Side-chain changes in a minibinder against phosphopantetheine adenylyltransferase

The target was a bacterial phosphopantetheine adenylyltransferase, an enzyme of coenzyme A biosynthesis. Its site for the 78-residue binder centred on a largely hydrophobic strand, flanked by helices and loops bearing both nonpolar and charged side chains. All structures and binding effects described here were computed, not measured.

Target sequence: MSDLHAIYPGTFDPVTLGHCDVLARALRLFDRITVAVSRGGRATLFDVNERVDLVREAVAGLGDKGRIEVVSFDGLLVDAMRRLSANVAIRGLRTPGDMEHEQNMAAMNRSLVADYEVLVFFARPELAMLSGTLVRDVARCGGPVERYVPAAAATALRARFAADG

Starting binder sequence: RVVVVEDDADGNVTLFDLADPSRYETINPPQAVADAAARGDDPNEATVRVPLAGYVLTFFIRRDGDEYTVKLTWVKPQ

Here is the predicted structure of the unmutated complex.
């Protein structure tokens, strides 16, 4: 078995089927993965604890017990990796803006920690348009989101916007 | 130095440098195991080392009946 411990950082506001796809593909390559939910720098729809809970629910069936942990983190990714003894970061890539962002973040992280390592999974074409922003906008307008997010996230989105109705 | 991982329906794993997609490597699990067996190694296993984007990525491939598992076991700077 591999000694590698991968970390999958993100905001997950909320977790989408795109995130689940990346995680499922990564589980084929890594025996141990931590999903690290960032507190975020700007307002989020769900607070960090809600986002952690939604991710935990989404991944409950993806791997054997103990292979996936879900935590929150604040501050630099490389510091979280050190605290968690994570060897490799994994990320998803969906858009041209994501490409530039991931390259810039990788360069920044390597300037902080010379042996920083990241692998990126390309979004499947049918999931490439999913973003937290688009999903939140669809939900805000009363549209169905079940095709884009796991069941618990869909319920949370509907509940969040039902009070406006 | 960002490595992109792309898997397909046939179980192949393609790796490329995000900064230079024309430089890519593809792992075909059945072929990797067959190549190892042809060298006299275990007929159900293979180790594949992929130098890419300033790293060496080492994959361990196992045949289990009709299925192949591919695990990343090592990543280190070149």
């Amino acid at each position: 078995m591999s000694d590698l411990h991968a970390i999958y950082p993100g905001t997950f506001d909320p977790v989408t089927l795109g995130h689940c796809d990346v995680l499922a593909r990564a589980l084929r390559l890594f025996d141990r993965i931590t999903v690290a939910v960032s507190r975020g720098g700007r307002a989020t729809l769900f607070d960090v604890n809600e986002r952690v809970d939604l991710v935990r629910e989404a991944v409950a069936g993806l791997g054997d017990k103990g292979r996936i942990e879900v935590v929150s983190f604040d501050g630099l990714l490389v510091d979280a990796m050190r605290r968690l003894s994570a060897n490799v970061a994994i990320r998803g890539l969906r858009t041209p803006g994501d490409m530039e962002h991931e390259q810039n973040m990788a360069a920044m992280n390597r300037s902080l920690v010379a042996d920083y390592e990241v692998l990126v999974f390309f979004a499947r074409p049918e999931l490439a348009m999913l973003s937290g922003t688009l999903v939140r906008d669809v939900a805000r307008c009363g549209g169905p989101v079940e095709r884009y997010v796991p069941a618990a996230a869909a319920t949370a989105l509907r509940a969040r916007f039902a009070a406006d109705g | 130095r960002v490595v992109v991982v792309e898997d397909d329906a046939d179980g192949n794993v393609t790796l490329f440098d995000l900064a230079d997609p024309s430089r890519y490597e593809t792992i075909n699990p059945p072929q990797a195991v067959a190549d190892a067996a042809a060298r006299g190694d275990d007929p159900n296993e293979a180790t594949v080392r992929v130098p890419l984007a300033g790293y060496v990525l080492t994959f361990f491939i196992r045949r289990d009946g009709d299925e192949y598992t591919v695990k990343l076991t090592w990543v280190k700077p070149q």

The binder's first strand paired with the target's strand through backbone hydrogen bonds to target Val120, while its sixth strand made another to target Leu29. Each variant was built on and compared with the template, meaning the best design up to that point.

The V4A variant was expected to bind more tightly than the starting design. In the binder's first strand, Val4 had rested against target Val120 and Phe122, and alanine kept only the Phe122 contact. Binder Tyr55 also lost a hydrogen bond to the backbone of target Tyr116. These losses did not explain the gain, though a smaller side chain may have let the paired strands settle more comfortably. V4A entered the template.

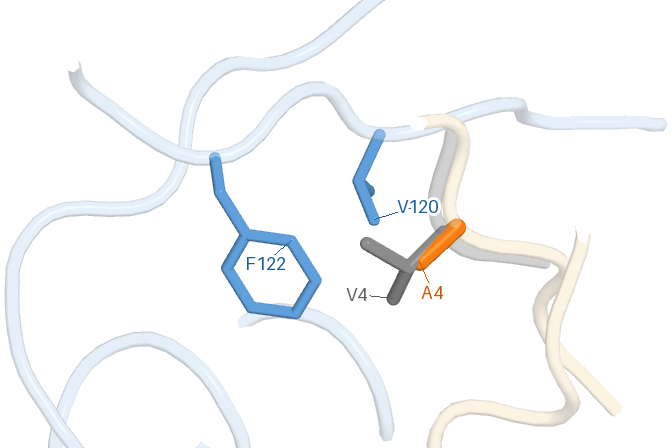
V4A beside target Val120 and Phe122, with the old side chain in gray, the new one in orange and target residues in blue. Each close-up shows one of several predicted models, with close polar atoms joined by dashes; the text follows the consensus of the predictions, so the two can differ.

Y55R was flagged as probably binding far more tightly than the template. Tyr55, in the fifth strand, had hydrogen-bonded to target Arg110 and Glu117 and lain against the latter. Arginine formed a salt bridge with Glu117, which apparently outweighed the cost of placing a positive charge near Arg110. This change was also carried forward.

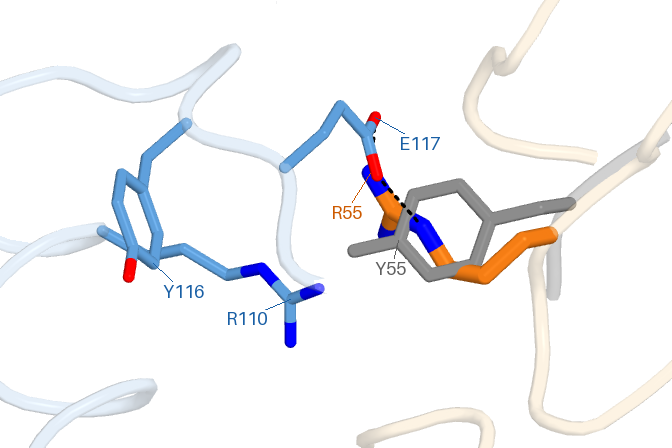
Y55R with target Arg110, Tyr116 and Glu117.

For L18I, the call was that predicted binding stayed about level. From a binder loop, Leu18 had reached target Leu93, Met99, Gln103 and Phe122, whereas isoleucine met only Met99 and Gln103. A similarly sized nonpolar group seemed sufficient here, even with less reach. The template kept leucine.

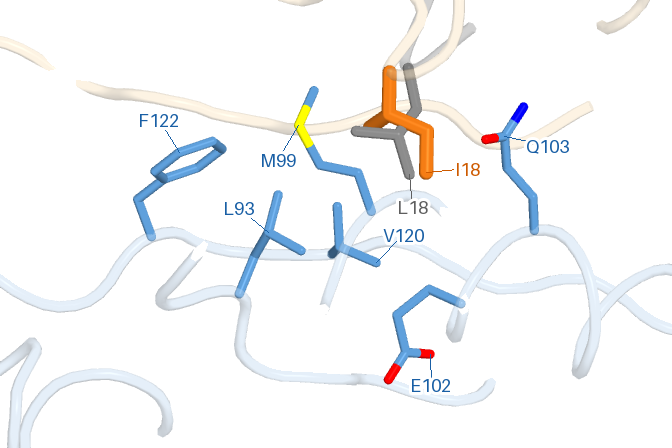
L18I among target Leu93, Met99, Gln103 and Phe122.

R1Y with K71I was predicted to impair binding severely. The binder's first residue still hydrogen-bonded to target Arg110 through its backbone, and binder Leu18 gained a backbone hydrogen bond to target Gln103. In the sixth strand, however, Lys71 had formed a salt bridge with target Asp31, touched Leu29 and donated hydrogen bonds to the backbone of Leu27 and Arg28. Isoleucine traded all this for a contact with target Ser2. Losing that polar network was the likelier cause, although neither change was tried alone.

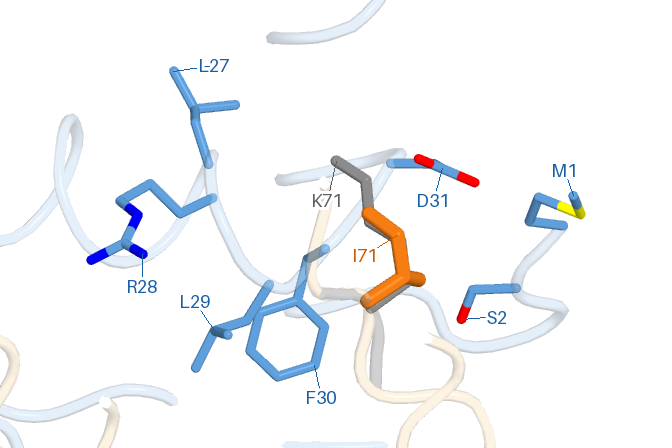
K71I near target Ser2, Leu27, Arg28, Leu29 and Asp31.

The V2W variant was expected to bind far more weakly than the template. Val2, just ahead of the binder's first strand, had sat against target Val118 and Val120. Tryptophan kept both and added target Gln103, so the contacts alone did not account for the drop. Its large ring may have crowded the approach to the strand pairing.

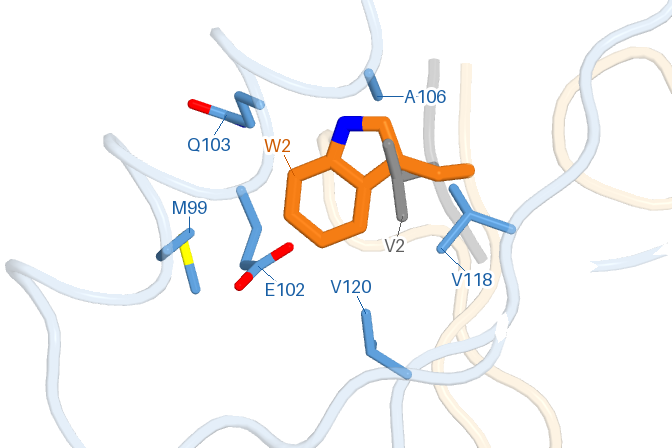
V2W with target Gln103, Val118 and Val120.

R55Y with W74S came out as probably looser than the template. Restoring tyrosine exchanged the salt bridge to target Glu117 for simple packing and a hydrogen bond to target Arg110. In the sixth strand, Trp74 had leaned on target Ser2, while serine only grazed target Leu4. The result agreed with the earlier preference for arginine at position 55, but the share of W74S remained unknown.

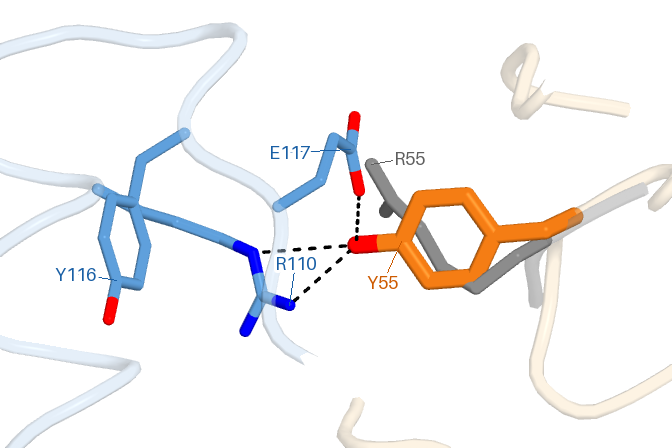
R55Y with target Arg110, Tyr116 and Glu117.

For V2W with L72V, predicted binding was sharply down. Tryptophan met target Glu102 and Gln103 as well as Val118 and Val120. Binder Leu72, in the sixth strand, had nestled against target Leu4 and Phe30 and shared a backbone hydrogen bond with Leu29, whereas valine merely lay against Leu29. The binder shifted, moving its Phe16 from target Phe122 to Met99 and Gln103 and breaking the bond between its Arg1 and target Arg110. Since V2W alone had already fared very poorly, the cost of L72V could not be separated out.

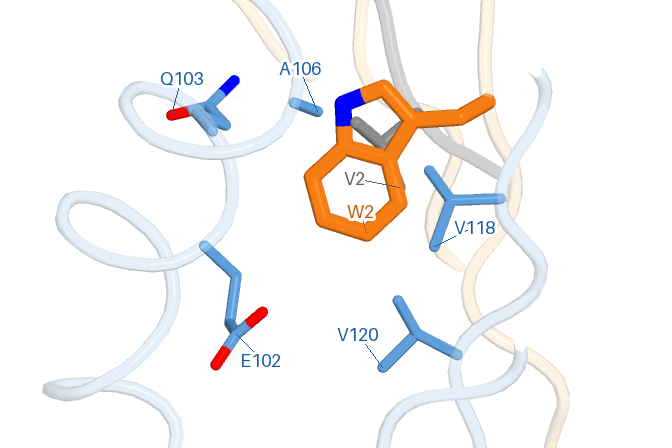
V2W with target Glu102, Gln103, Val118 and Val120.

F59V probably impaired binding, according to the prediction. Phe59, in the fifth strand, had only brushed target Leu29, and valine made no lasting contact with the target. Binder Lys71 also lost its hydrogen bond to the backbone of target Arg28. The ring may have mattered indirectly, by supporting the binder residues that did meet the target.

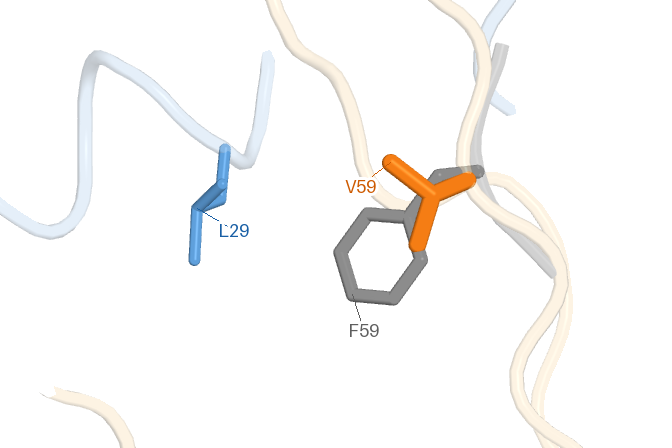
F59V near target Leu29.

The A19H variant was expected to bind about as tightly as the template. Both side chains at this loop position only skimmed target Gln103, although neighbouring Leu18 on the binder gained a backbone hydrogen bond to it. The position seemed peripheral enough to accept a larger, more polar residue. Alanine stayed.

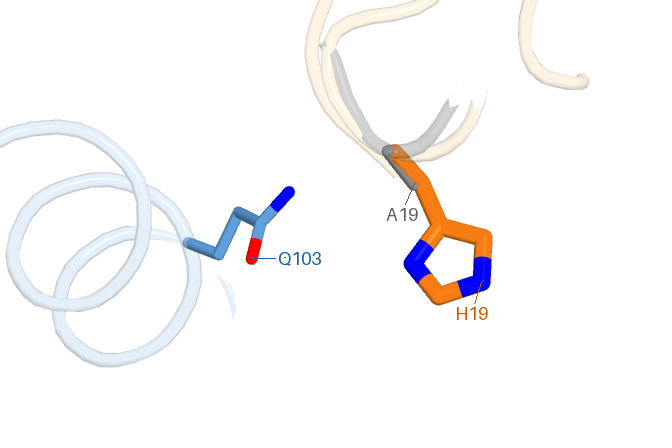
A19H near target Gln103.

F16L with F60D was flagged as probably indistinguishable from the template. In the second strand, leucine preserved the contact that Phe16 had made with target Phe122, suggesting that an aromatic ring was not essential. Phe60, in the fifth strand, had scarcely reached target Met1, so little was given up when aspartate made no stable contact. Neither change was kept.

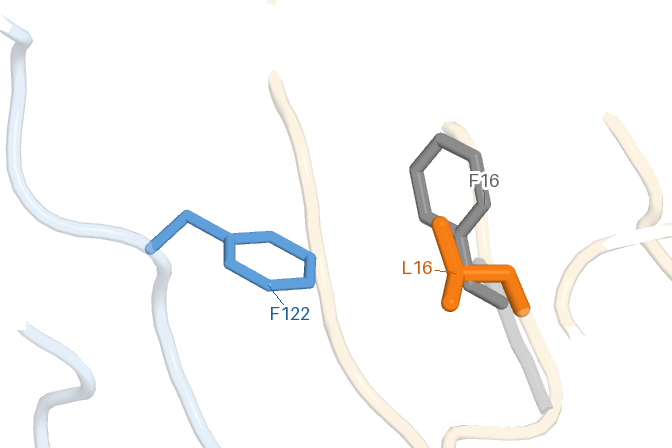
F16L beside target Phe122.

The call for V75H was a large fall in predicted binding. Val75, in the sixth strand, had rested on target Glu117, while histidine found no steady partner. Along the same strand, binder Lys71 lost its hydrogen bonds to the backbone of target Leu27 and Arg28 and its contact with Leu29. New contacts elsewhere, including binder Leu72 with target Leu29, did not appear to compensate. The larger, polar ring may have disturbed how the whole strand sat.

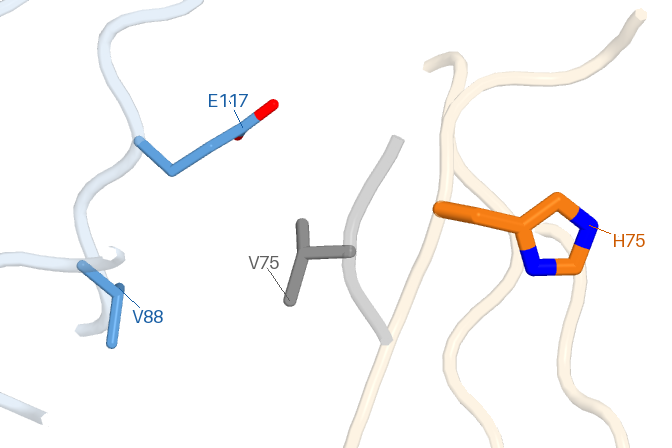
V75H with target Val88 and Glu117.

V5W was predicted to impair binding greatly. Val5, in the first strand, had lain against target Leu119 and Phe121 while its backbone bonded to Val120. Tryptophan retained these interactions and also reached target Leu29. No lost contact explained the result, but the space was plausibly too tight for such a bulky side chain.

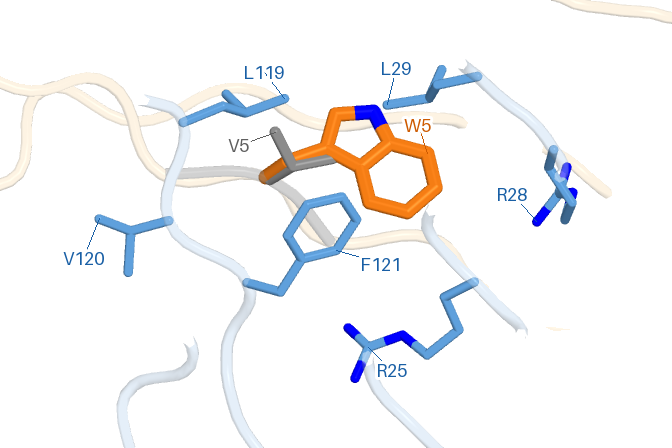
V5W among target Leu29, Leu119, Val120 and Phe121.

The variant with K71M and P77D was expected to bind more weakly than the template. Methionine still touched target Asp31 but could supply neither lysine's salt bridge nor its hydrogen bonds to the target backbone. At the end of the sixth strand, Pro77 had made only glancing contact with target Glu117. Aspartate there gained a salt bridge to target Arg110 but brought its negative charge close to Glu117. Either change could have contributed, though the result again pointed to a role for lysine's charged tip.

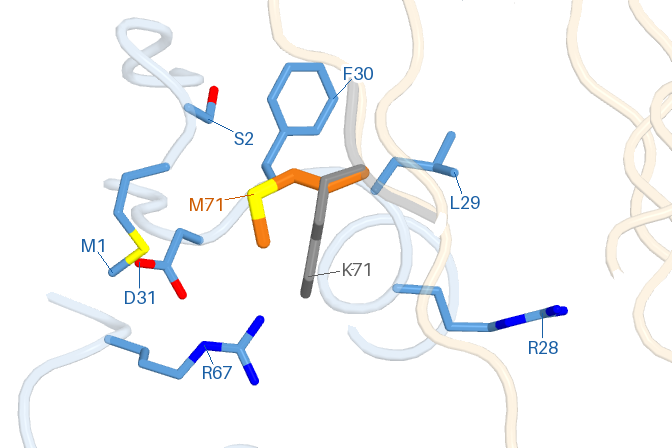
K71M near target Arg28, Leu29, Asp31 and Arg67.

D7I with P21L came out as probably tighter than the template. Asp7, in the first strand, had formed salt bridges with target Arg25 and Arg28, and isoleucine instead packed against Arg28 and Leu29. In a binder loop, leucine settled onto target Met99, which Pro21 had hardly reached. Binder Lys71 lost its bond to the backbone of target Arg28. Exposed salt bridges compete with water, so the added nonpolar packing may have been worth more, though neither change could be credited alone. Both joined V4A and Y55R in the template.

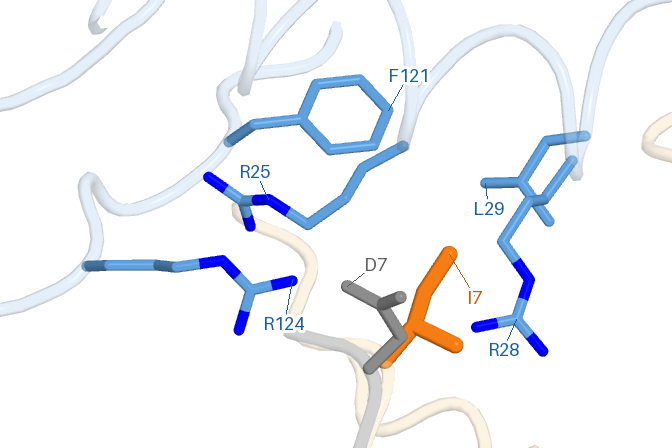
D7I with target Arg25, Arg28 and Leu29.

For L57K with K71T, predicted binding was steeply down. Leu57, in the fifth strand, had lightly touched target Leu119, and lysine instead formed a salt bridge with target Glu117, which binder Val75 no longer contacted. Threonine at position 71 only grazed target Leu29 and Asp31, losing the salt bridge and the hydrogen bond to the backbone of target Leu27. The new charge pair apparently could not offset these losses, and may have carried a cost of its own.

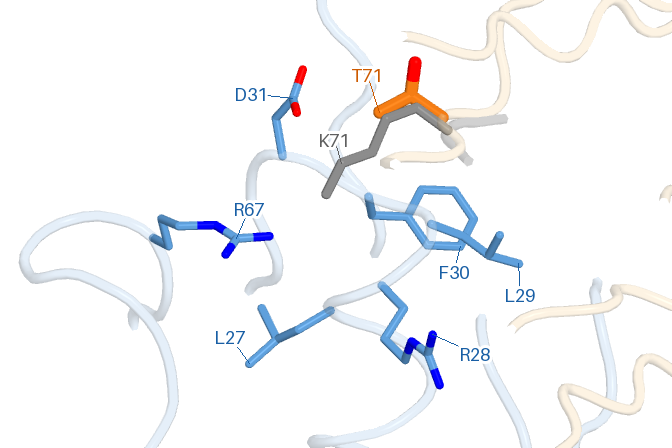
K71T near target Leu27, Leu29 and Asp31.

V5E probably impaired binding by a wide margin in the prediction. Glutamate kept valine's contacts with target Leu119, Val120 and Phe121, and added a salt bridge to Arg25 and a contact with Leu29, which binder Ile7 stopped touching. Burying a charge among nonpolar residues likely cost more than the salt bridge returned. Like V5W, this suggested a space suited to a small hydrophobic side chain.

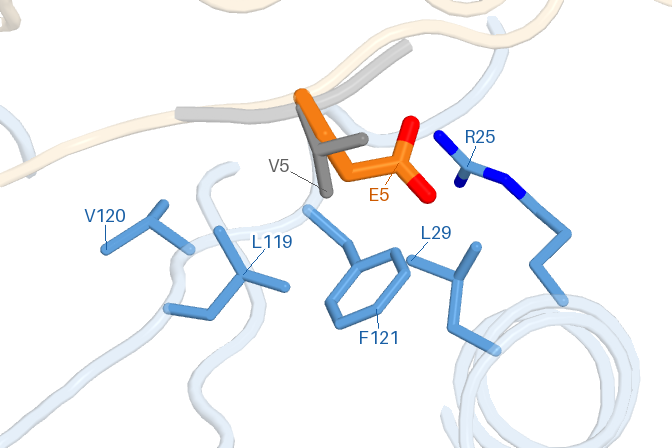
V5E among target Arg25, Leu29, Leu119 and Phe121.

The best design overall carried V4A, D7I, P21L and Y55R. It was predicted to bind far better than the starting design, and its interface was modelled with confidence.

Final binder sequence: RVVAVEIDADGNVTLFDLADLSRYETINPPQAVADAAARGDDPNEATVRVPLAGRVLTFFIRRDGDEYTVKLTWVKPQ

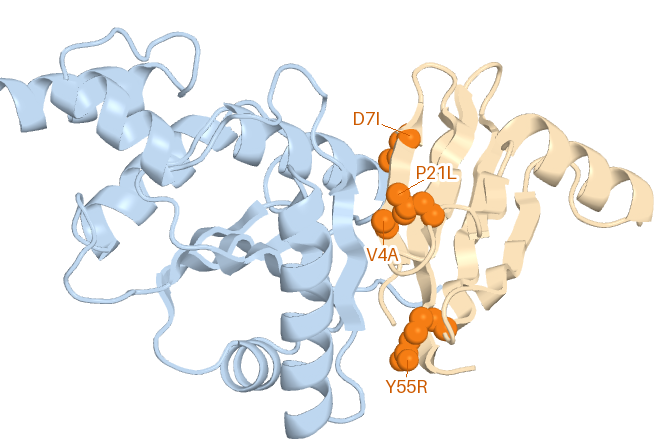
The final complex, with the target in pale blue, the binder in pale orange and the side chains that differ from the start as orange spheres.

Overall, the predictions favored a binder strand paired with the backbone of target Val120 and lined with compact nonpolar side chains: valine at binder positions 2 and 5 and alanine at 4. Around it, they favored isoleucine at 7 together with leucine at 21, facing target Arg28 and Leu29 on one side and Met99 on the other. Positive charge suited two places, with binder Arg55 facing target Glu117 and binder Lys71 facing target Asp31 and the nearby backbone, although Lys71 was only ever replaced alongside another change. Binder Val75 and Phe59 were worth keeping, as was Leu72 on less direct evidence, while positions 16, 18, 19 and 60 tolerated the changes tried.

The predictions argued against tryptophan at binder positions 2 and 5, a negative charge at 5, histidine at 75, a smaller side chain at 59 and uncharged replacements at 71. An extra contact or salt bridge was not enough by itself, and the favored side chains appeared to be those whose size and polarity matched their surroundings.